Biochemist: The target is a nucleoside triphosphate pyrophosphatase from Micrococcaceae. Its site mixes small nonpolar side chains with charged ones, so how does a nanobody cover the greasy parts without stranding a charge away from water?

The target sequence: MGSASPGRAAVLKAAGIAFSQQGSHVDEDAVVAAAAAEAQARLTPAAQAQLLAEAKAADVAQTLRSNPTGSRLVLGCDSVFEFEGVAYGKPHTPQAARKRWLSQRGREGVLHSGHCLIDLQTGQKATECVSSTVRFASVTDEELEAYIATGEPLPCAGAFTVDGRAAALIDGIEGDFHAVVGLSPAALRRMLNQLGLPLTLVWPR

The starting nanobody: QLQLVESGGGLVQAGGSMRLSCAASRNDGVVYMGWHRQAPGKQRELVAKILLDTIYYADSVKGRFTISRDNTKNTVYLQMNSLKVEDTAVYYCAAVFILSNQKYWGQGTQVTVSS

The two are predicted to dock like this:
């Protein structure tokens, strides 16, 4: 898996999917800017998530082809939060997280998780972007400051993660819950099937 | 190392059809794959492209040409119907790969439409 996200690792582990982690060296802002320049247009939030997922998978695949580890499959993932048509990534700072929440509390947005699966044995790939609606509670100022103080929202697209303390701050989800965390096992199954591979390939016995 | 290989060109009568294909030598992530053409004495022009999941056609070919791709590898096709003499050109495959952020070109394939 071409991701350092603890949430994505937890999703795969809970689903019984065998994996190892390999960091990617993608400059995400540069990748998005170059694609937007080629399109001569702003990318949609869903397109940004899928572009970055493909970039991460491609980078890890290139590394593994140069330094083989015996891994057959590479999975790249990226998540972008859409609010009022604008794409948001990780806030990284408490101030950016606060600004995000002050805008989104009591409202809803869309979490887009891009997926790219590469079979190193055949060179084939499958892609899928999974989009889910997230409804936020009318969080009080005190709850918000306490949440930010934990540091949990800082590395998360949209300044939240549904599988952590923000579970109490989210009123509902329409779509794929695991994709909102950052990775959809259902999408992984569909992508495996597109490559002619069974889900049991990644379920060790 | 990375190469784009076109195929499918040749001679065809006006009103006929032809299908071009382009395969990348590696299945690296792509931003863009598309077709350009260059008629004698003219500059190279875009014909059709797939950028992420968005398809674009030049006005001169809309309704006659269809671009498509193989979703499991970096291969793109151009189905050209109702061909006209003015479609005569060298057709080039082009791609932009995510990691390189450079535009790559194939060697080109000649399409000749006779009246």
């Amino acid at each position: 898996m071409g991701s350092a996200s603890p949430g994505r690792a937890a999703v795969l582990k809970a689903a019984g999917i065998a994996f190892s982690q390999q960091g990617s060296h993608v400059d995400e802002d540069a990748v998005v800017a170059a694609a937007a320049a080629e399109a001569q247009a702003r990318l949609t939030p869903a397109a940004q998530a899928q572009l970055l997922a493909e970039a991460k998978a491609a980078d890890v695949a290139q590394t593994l082809r140069s330094n083989p580890t015996g891994s057959r499959l590479v999975l790249g993932c990226d998540s972008v939060f859409e609010f009022e048509g604008v794409a948001y990534g990780k806030p990284h700072t408490p101030q950016a997280a606060r600004k995000r929440w002050l805008s989104q509390r009591g409202r809803e947005g869309v979490l887009h998780s891009g997926h790219c699966l590469i079979d190193l044995q055949t060179g084939q790939k499958a892609t899928e972007c999974v989009s889910s609606t997230v409804r936020f509670a009318s969080v009080t100022d005190e709850e918000l400051e306490a949440y930010i103080a934990t540091g949990e929202p800082l590395p998360c697209a949209g300044a939240f993660t549904v599988d952590g303390r923000a579970a109490a701050l989210i009123d509902g989800i329409e779509g794929d819950f695991h994709a909102v965390v950052g990775l959809s096992p259902a999408a992984l199954r569909r992508m495996l099937n597109q490559l002619g591979l069974p889900l049991t390939l990644v379920w060790p016995r | 190392q990375l190469q784009l290989v076109e195929s499918g060109g040749g001679l065809v009568q006006a009103g006929g059809s032809m299908r071009l294909s382009c395969a990348a030598s590696r299945n690296d992530g792509v931003v863009y794959m598309g077709w350009h053409r260059q008629a004698p004495g003219k500059q190279r022009e875009l014909v059709a492209k797939i950028l992420l999941d968005t398809i674009y056609y030049a006005d001169s070919v809309k309704g006659r040409f269809t671009i498509s791709r193989d979703n499991t590898k970096n291969t793109v096709y151009l189905q050209m119907n109702s061909l006209k003499v003015e479609d005569t050109a060298v057709y080039y495959c082009a791609a932009v790969f995510i990691l390189s952020n450079q535009k790559y070109w194939g060697q080109g394939t000649q399409v000749t439409v006779s009246s």

Structural biologist: We can compare variants, though every structure and outcome here is computed rather than measured.

Biochemist: The first step is V to F at position 96, in the binder's CDR3. The valine only grazes target E38.

Structural biologist: Computed binding goes up, and this becomes the working design. The ring rests on target A34, probably reaching nonpolar surface that valine is too short to cover.

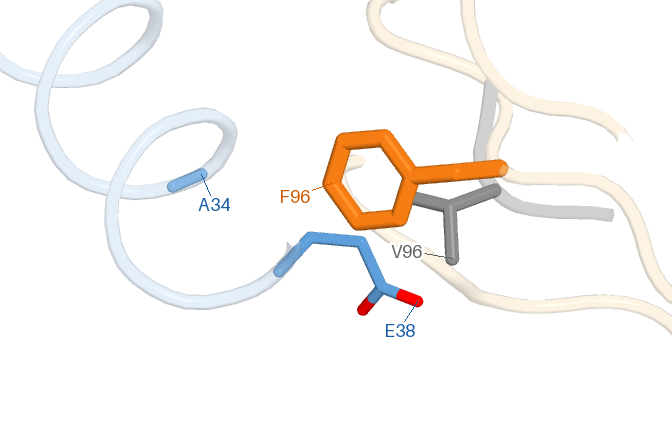
V to F at position 96 near target A34 and E38, with the old side chain gray, the new one orange and target residues blue. Only one of the repeated predictions is pictured each time, with dashes for its possible hydrogen bonds; the description keeps to bonds found in a majority of the models.

Biochemist: What about N to K at position 101, also in CDR3, where asparagine brushes target A34?

Structural biologist: It ranks better and is carried forward. Lysine lies against target A30 and A34, which may prefer its hydrocarbon stem to a polar amide.

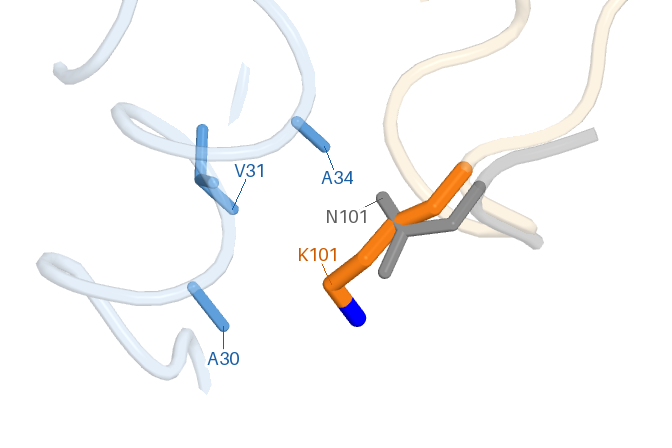
N to K at position 101, with target A30, V31 and A34.

Biochemist: CDR3's L99 sits against target A58, D59 and Q62. What does L to D at position 99 do?

Structural biologist: It ranks far worse, with no reliable bound arrangement predicted. Losing nonpolar packing while putting a negative charge beside target D59 is the likely cause.

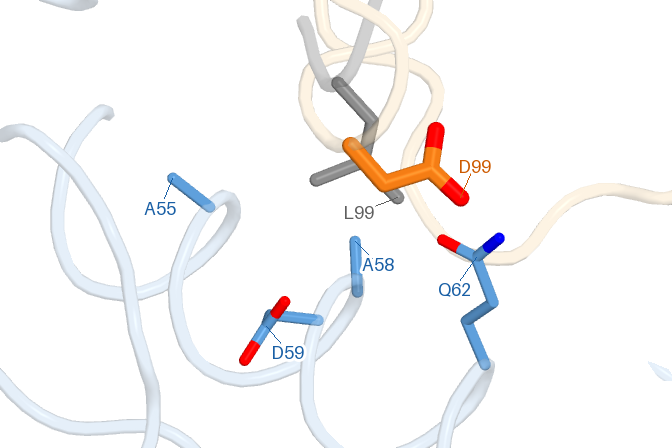
L to D at position 99, with target A55, A58, D59 and Q62.

Biochemist: And L to D at position 51, in CDR2? That leucine touches target A39.

Structural biologist: Computed binding goes down sharply, and the binder can't be placed with confidence. A carboxylate probably sheds water here and gets nothing back from alanine.

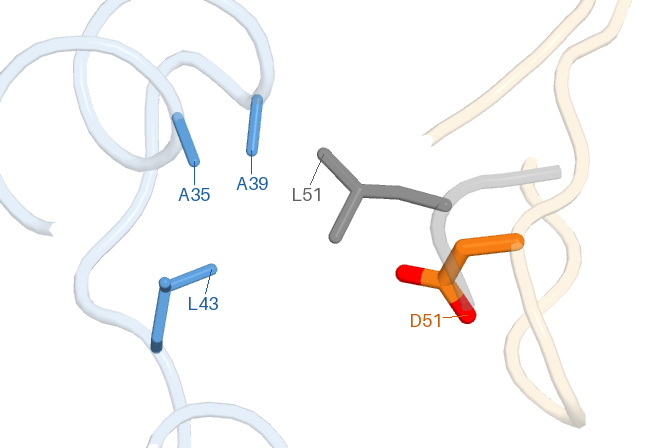
L to D at position 51, overlaid on the earlier pose, with target A35, A39 and L43.

Biochemist: This step pairs F to Y at position 96 with K to G at position 101. The phenylalanine touches target A34 and E38, the lysine target A30 and A34.

Structural biologist: The pair is predicted to be harmful and is dropped. Tyrosine only skims target A34 and E38, and glycine holds no lasting contact. Either loss of packing could be responsible.

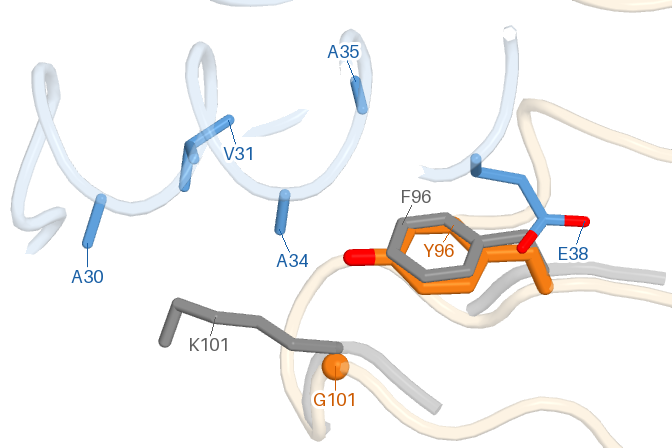
F to Y at position 96 and K to G at position 101, with target A30, A34 and E38.

Biochemist: In CDR1, D28 forms a salt bridge with target R65 and touches target I118. How does D to L at position 28 fare?

Structural biologist: It ranks far worse, and no trustworthy pose emerges. Leucine can't pair with arginine's charge, which suggests the salt bridge matters more than extra nonpolar surface.

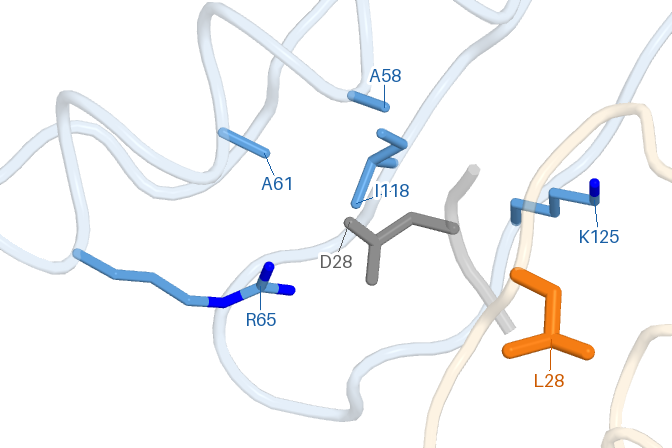
D to L at position 28, overlaid on the earlier pose, with target A58, R65 and I118.

Biochemist: Next door is N to T at position 27. The asparagine leans on target K125.

Structural biologist: That is predicted to be harmless but no better, so the working design keeps asparagine. Threonine retains the contact, hydrogen-bonds to the backbone of target G123 and adds a backbone hydrogen bond with target K125. Such bonds may merely replace ones to water.

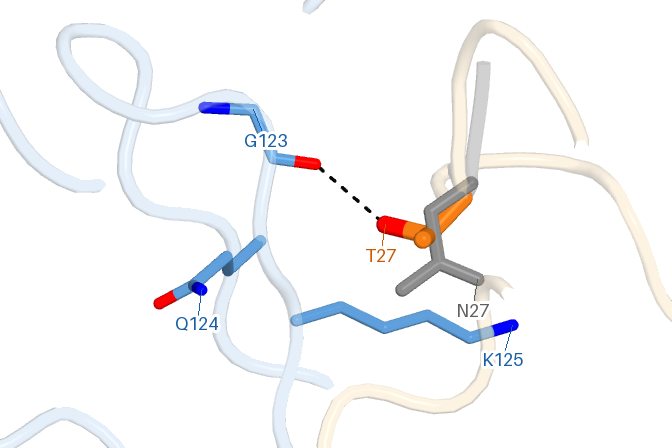
N to T at position 27, with target G123, Q124 and K125.

Biochemist: CDR3's I98 nestles among target V31, L51 and A55. What happens with I to Y at position 98?

Structural biologist: It is predicted to diminish binding greatly, leaving no dependable pose. That nonpolar hollow probably can't accommodate a larger ring tipped with a hydroxyl.

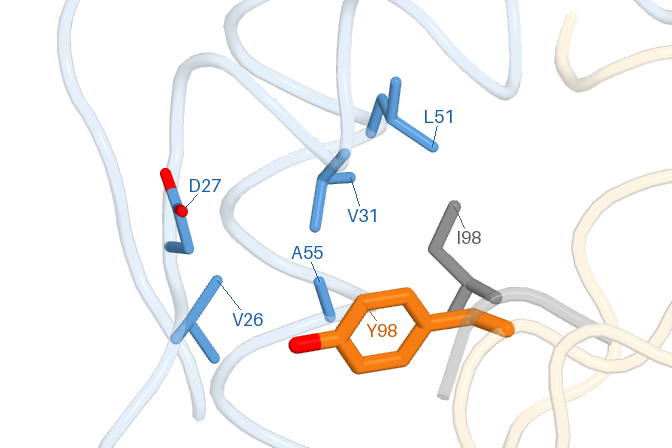
I to Y at position 98, with target V31, L51 and A55.

Biochemist: How about F to R at position 96, replacing the ring that covers target A34 and E38?

Structural biologist: Computed binding goes down. Arginine makes a salt bridge with target E38 but gives up the packing on A34, and binder L51, L99 and K101 lose their contacts with target A39, Q62 and A30, respectively. The charge pair apparently doesn't repay those losses.

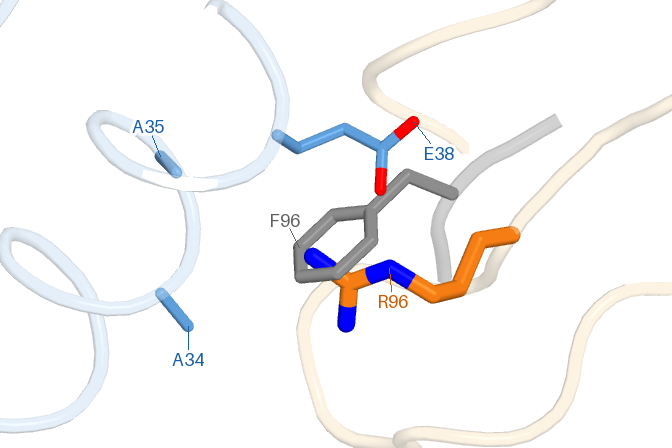
F to R at position 96, with target A34, A35 and E38.

Biochemist: Now take Y to N at position 32, in CDR1, with L to S at position 99. The tyrosine touches target E38, the leucine target A58, D59 and Q62.

Structural biologist: The variant ranks worse. Asparagine hydrogen-bonds to target E38, but serine has no stable partner and the pose shifts. Binder V30 trades its backbone hydrogen bond with target K125 for packing on target L51 and E54, while binder D28 leaves target I118. Neither edit can be blamed alone.

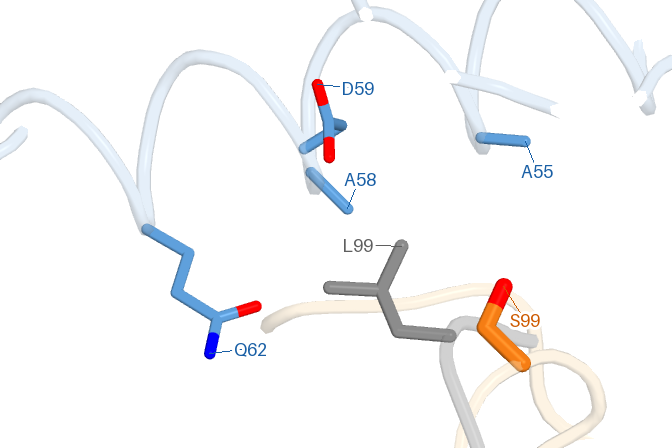
L to S at position 99, with target A55, A58, D59 and Q62.

Biochemist: What of L to E at position 51 plus L to E at position 52? In CDR2, the first leucine meets target A39, the second target A47 and L51.

Structural biologist: Computed binding goes down steeply, with no convincing placement of the binder. Two neighbouring negative charges probably suit this nonpolar patch poorly, so both leucines stay.

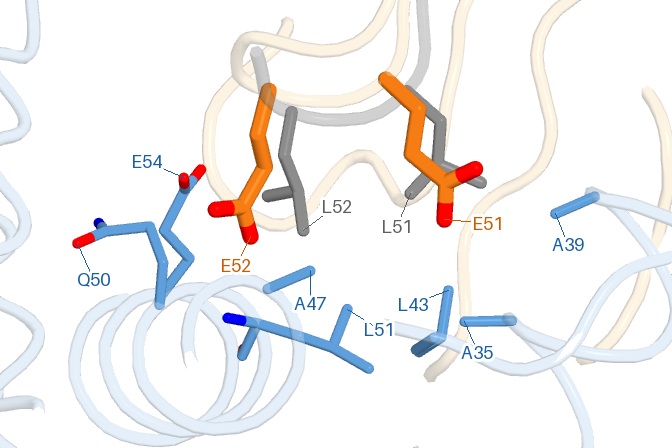
L to E at positions 51 and 52, overlaid on the earlier pose, with target A39, L43, A47 and L51.

Biochemist: And L to M at position 99, where leucine contacts target A58, D59 and Q62?

Structural biologist: It ranks worse. Methionine keeps target A58 and D59 but loses Q62, so leucine's branched shape may matter as well as its greasiness.

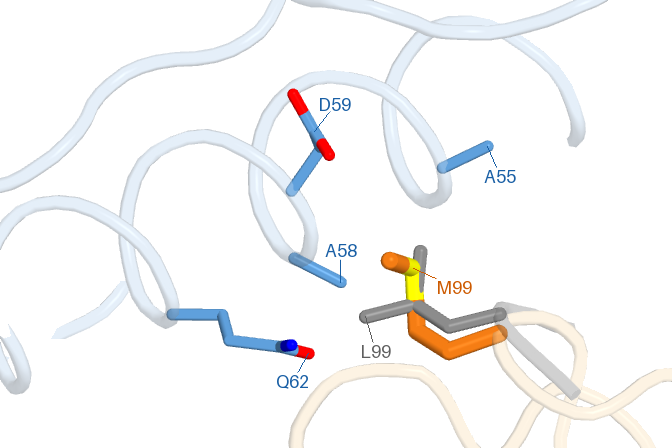
L to M at position 99, with target A55, A58, D59 and Q62.

Biochemist: Another step combines F to H at position 96 and K to M at position 101. Both old residues touch target A34, with the ring also on target E38 and the lysine on target A30.

Structural biologist: Together they are predicted to be very harmful, and the pose is uncertain. The smaller, more polar histidine may cover the surface poorly, but its effect can't be separated from methionine's.

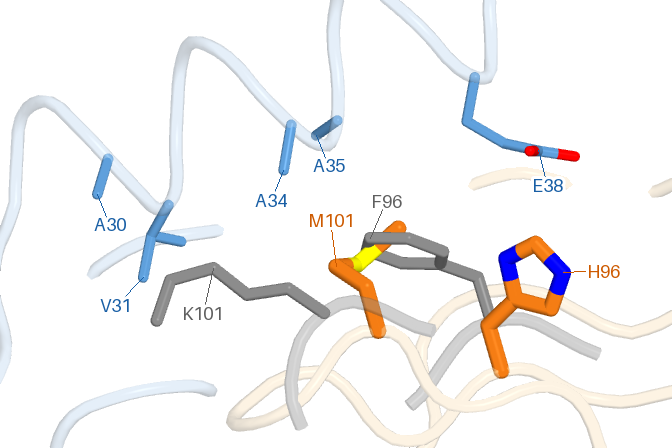
F to H at position 96 and K to M at position 101, with target A30, A34 and E38.

Biochemist: What does L to N at position 99 do, in place of the leucine on target A58, D59 and Q62?

Structural biologist: It is predicted to diminish binding. Asparagine finds a hydrogen bond to the backbone of target A55, seemingly a poor exchange for leucine's packing.

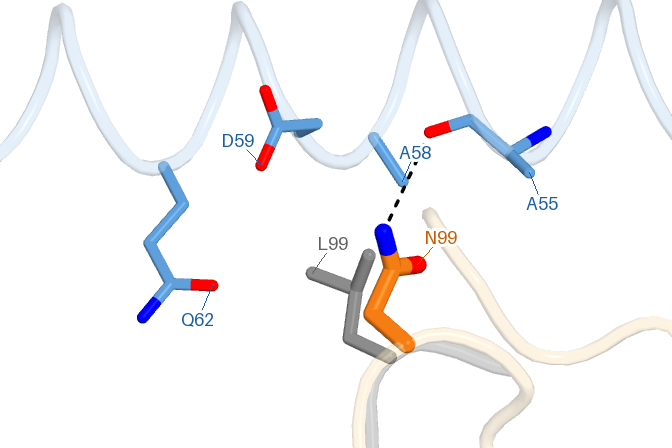
L to N at position 99, with target A55, A58, D59 and Q62.

Biochemist: In CDR1, consider V to I at position 31 with Y to A at position 32. The valine touches target L51 and E54, the tyrosine target E38.

Structural biologist: The pair is predicted to boost binding, and both edits join the working design. Isoleucine rests on target L51, while alanine hardly reaches target E38. In the binder's framework, T72 gains a backbone-to-backbone hydrogen bond with target K125, and R69 no longer sits near that lysine's like charge. The binder may be seated better overall, though neither edit gets individual credit.

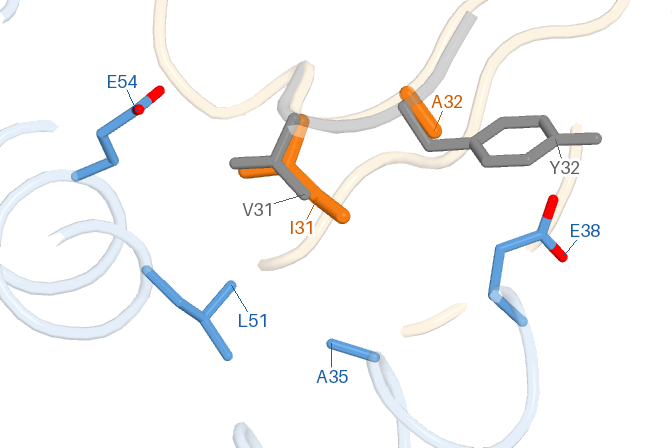
V to I at position 31 and Y to A at position 32, with target E38, L51 and E54.

Biochemist: Then comes V to W at position 30 with K to S at position 49. CDR1's V30 has a backbone hydrogen bond with target K125. CDR2's K49 forms a salt bridge with target E38 and hydrogen-bonds to its backbone.

Structural biologist: This ranks far worse and is dropped. Tryptophan keeps the backbone bond, but serine loses hold of target E38. Binder R26 also leaves target Q62, and binder T72 leaves target K125 and Q194. Losing the lysine is a plausible cause, as is tryptophan's bulk.

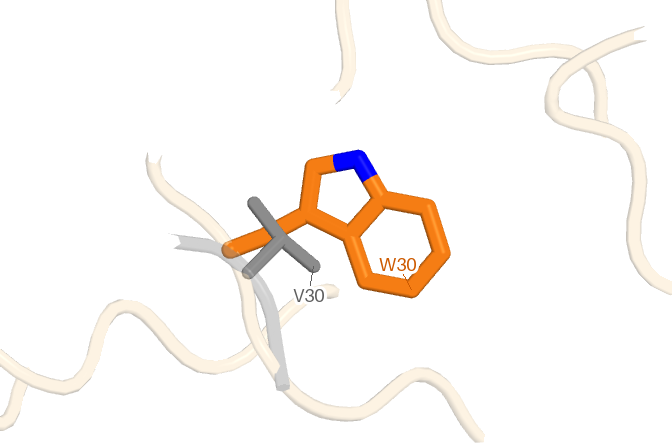
V to W at position 30, with no target residue near enough to draw.

Biochemist: What about K to A at position 101? The lysine now lies along target A30, V31 and A34.

Structural biologist: Computed binding is about unchanged, and the working design keeps lysine. Alanine just brushes target A34, and binder R26 and T72 lose the same contacts as in the previous step. The contacts don't explain this tolerance, but lysine's charge and length seem dispensable.

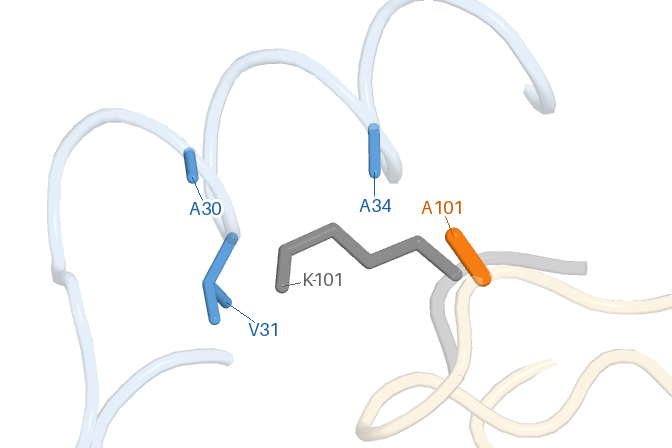
K to A at position 101, with target A30, V31 and A34.

Biochemist: And G to N at position 29 with L to F at position 52? The CDR1 glycine grazes target A58, and the leucine sits on target A47 and L51.

Structural biologist: Computed binding goes down a long way. Asparagine still only grazes target A58. Phenylalanine extends its reach to target Q50 and E54, but binder L51 comes off target E38 and A39. The ring may displace its neighbour, or CDR1 may need glycine's flexibility.

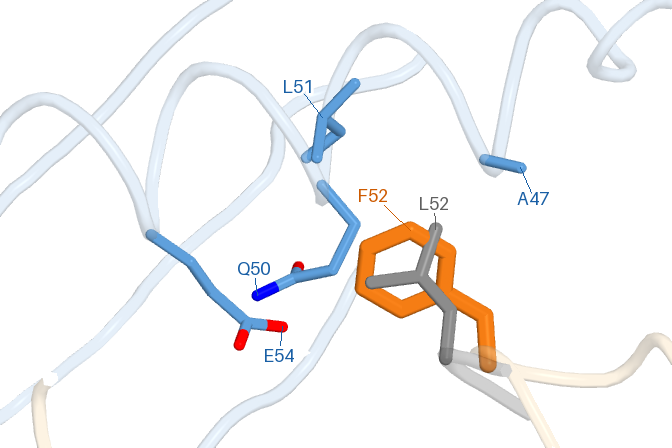
L to F at position 52, with target A47, Q50, L51 and E54.

Biochemist: Which design ranks best overall?

Structural biologist: The one with V to I at position 31, Y to A at position 32, V to F at position 96 and N to K at position 101. It ranks far better than the start, and its interface is predicted with confidence.

Its sequence: QLQLVESGGGLVQAGGSMRLSCAASRNDGVIAMGWHRQAPGKQRELVAKILLDTIYYADSVKGRFTISRDNTKNTVYLQMNSLKVEDTAVYYCAAFFILSKQKYWGQGTQVTVSS

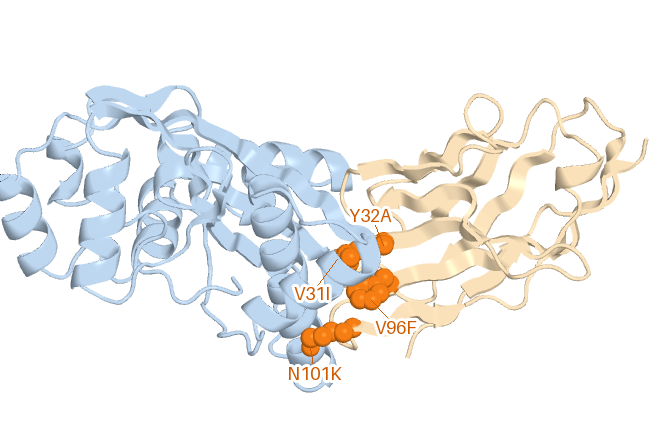
The whole final complex, with the target pale blue, the binder pale orange and side chains that differ from the start as orange spheres.

Biochemist: So what does this target want from a binder?

Structural biologist: The predictions favor fitted nonpolar side chains against its helices: binder F96 on target A34, binder I98 among target V31, L51 and A55, binder L99 by target A58, and the CDR2 leucines on target A39, A47 and L51. They also favor binder I31 and A32 as a pair.

Around that packing, binder D28 pairs with target R65, and binder K49 and K103 with target E38, while binder V30 and T72 make backbone hydrogen bonds with target K125. Binder position 27 tolerates threonine, and 101 alanine.

The predictions argue against acids at binder positions 51 and 99, tyrosine at 98, removing the charge at 28, and trading snug packing for an isolated hydrogen bond or salt bridge.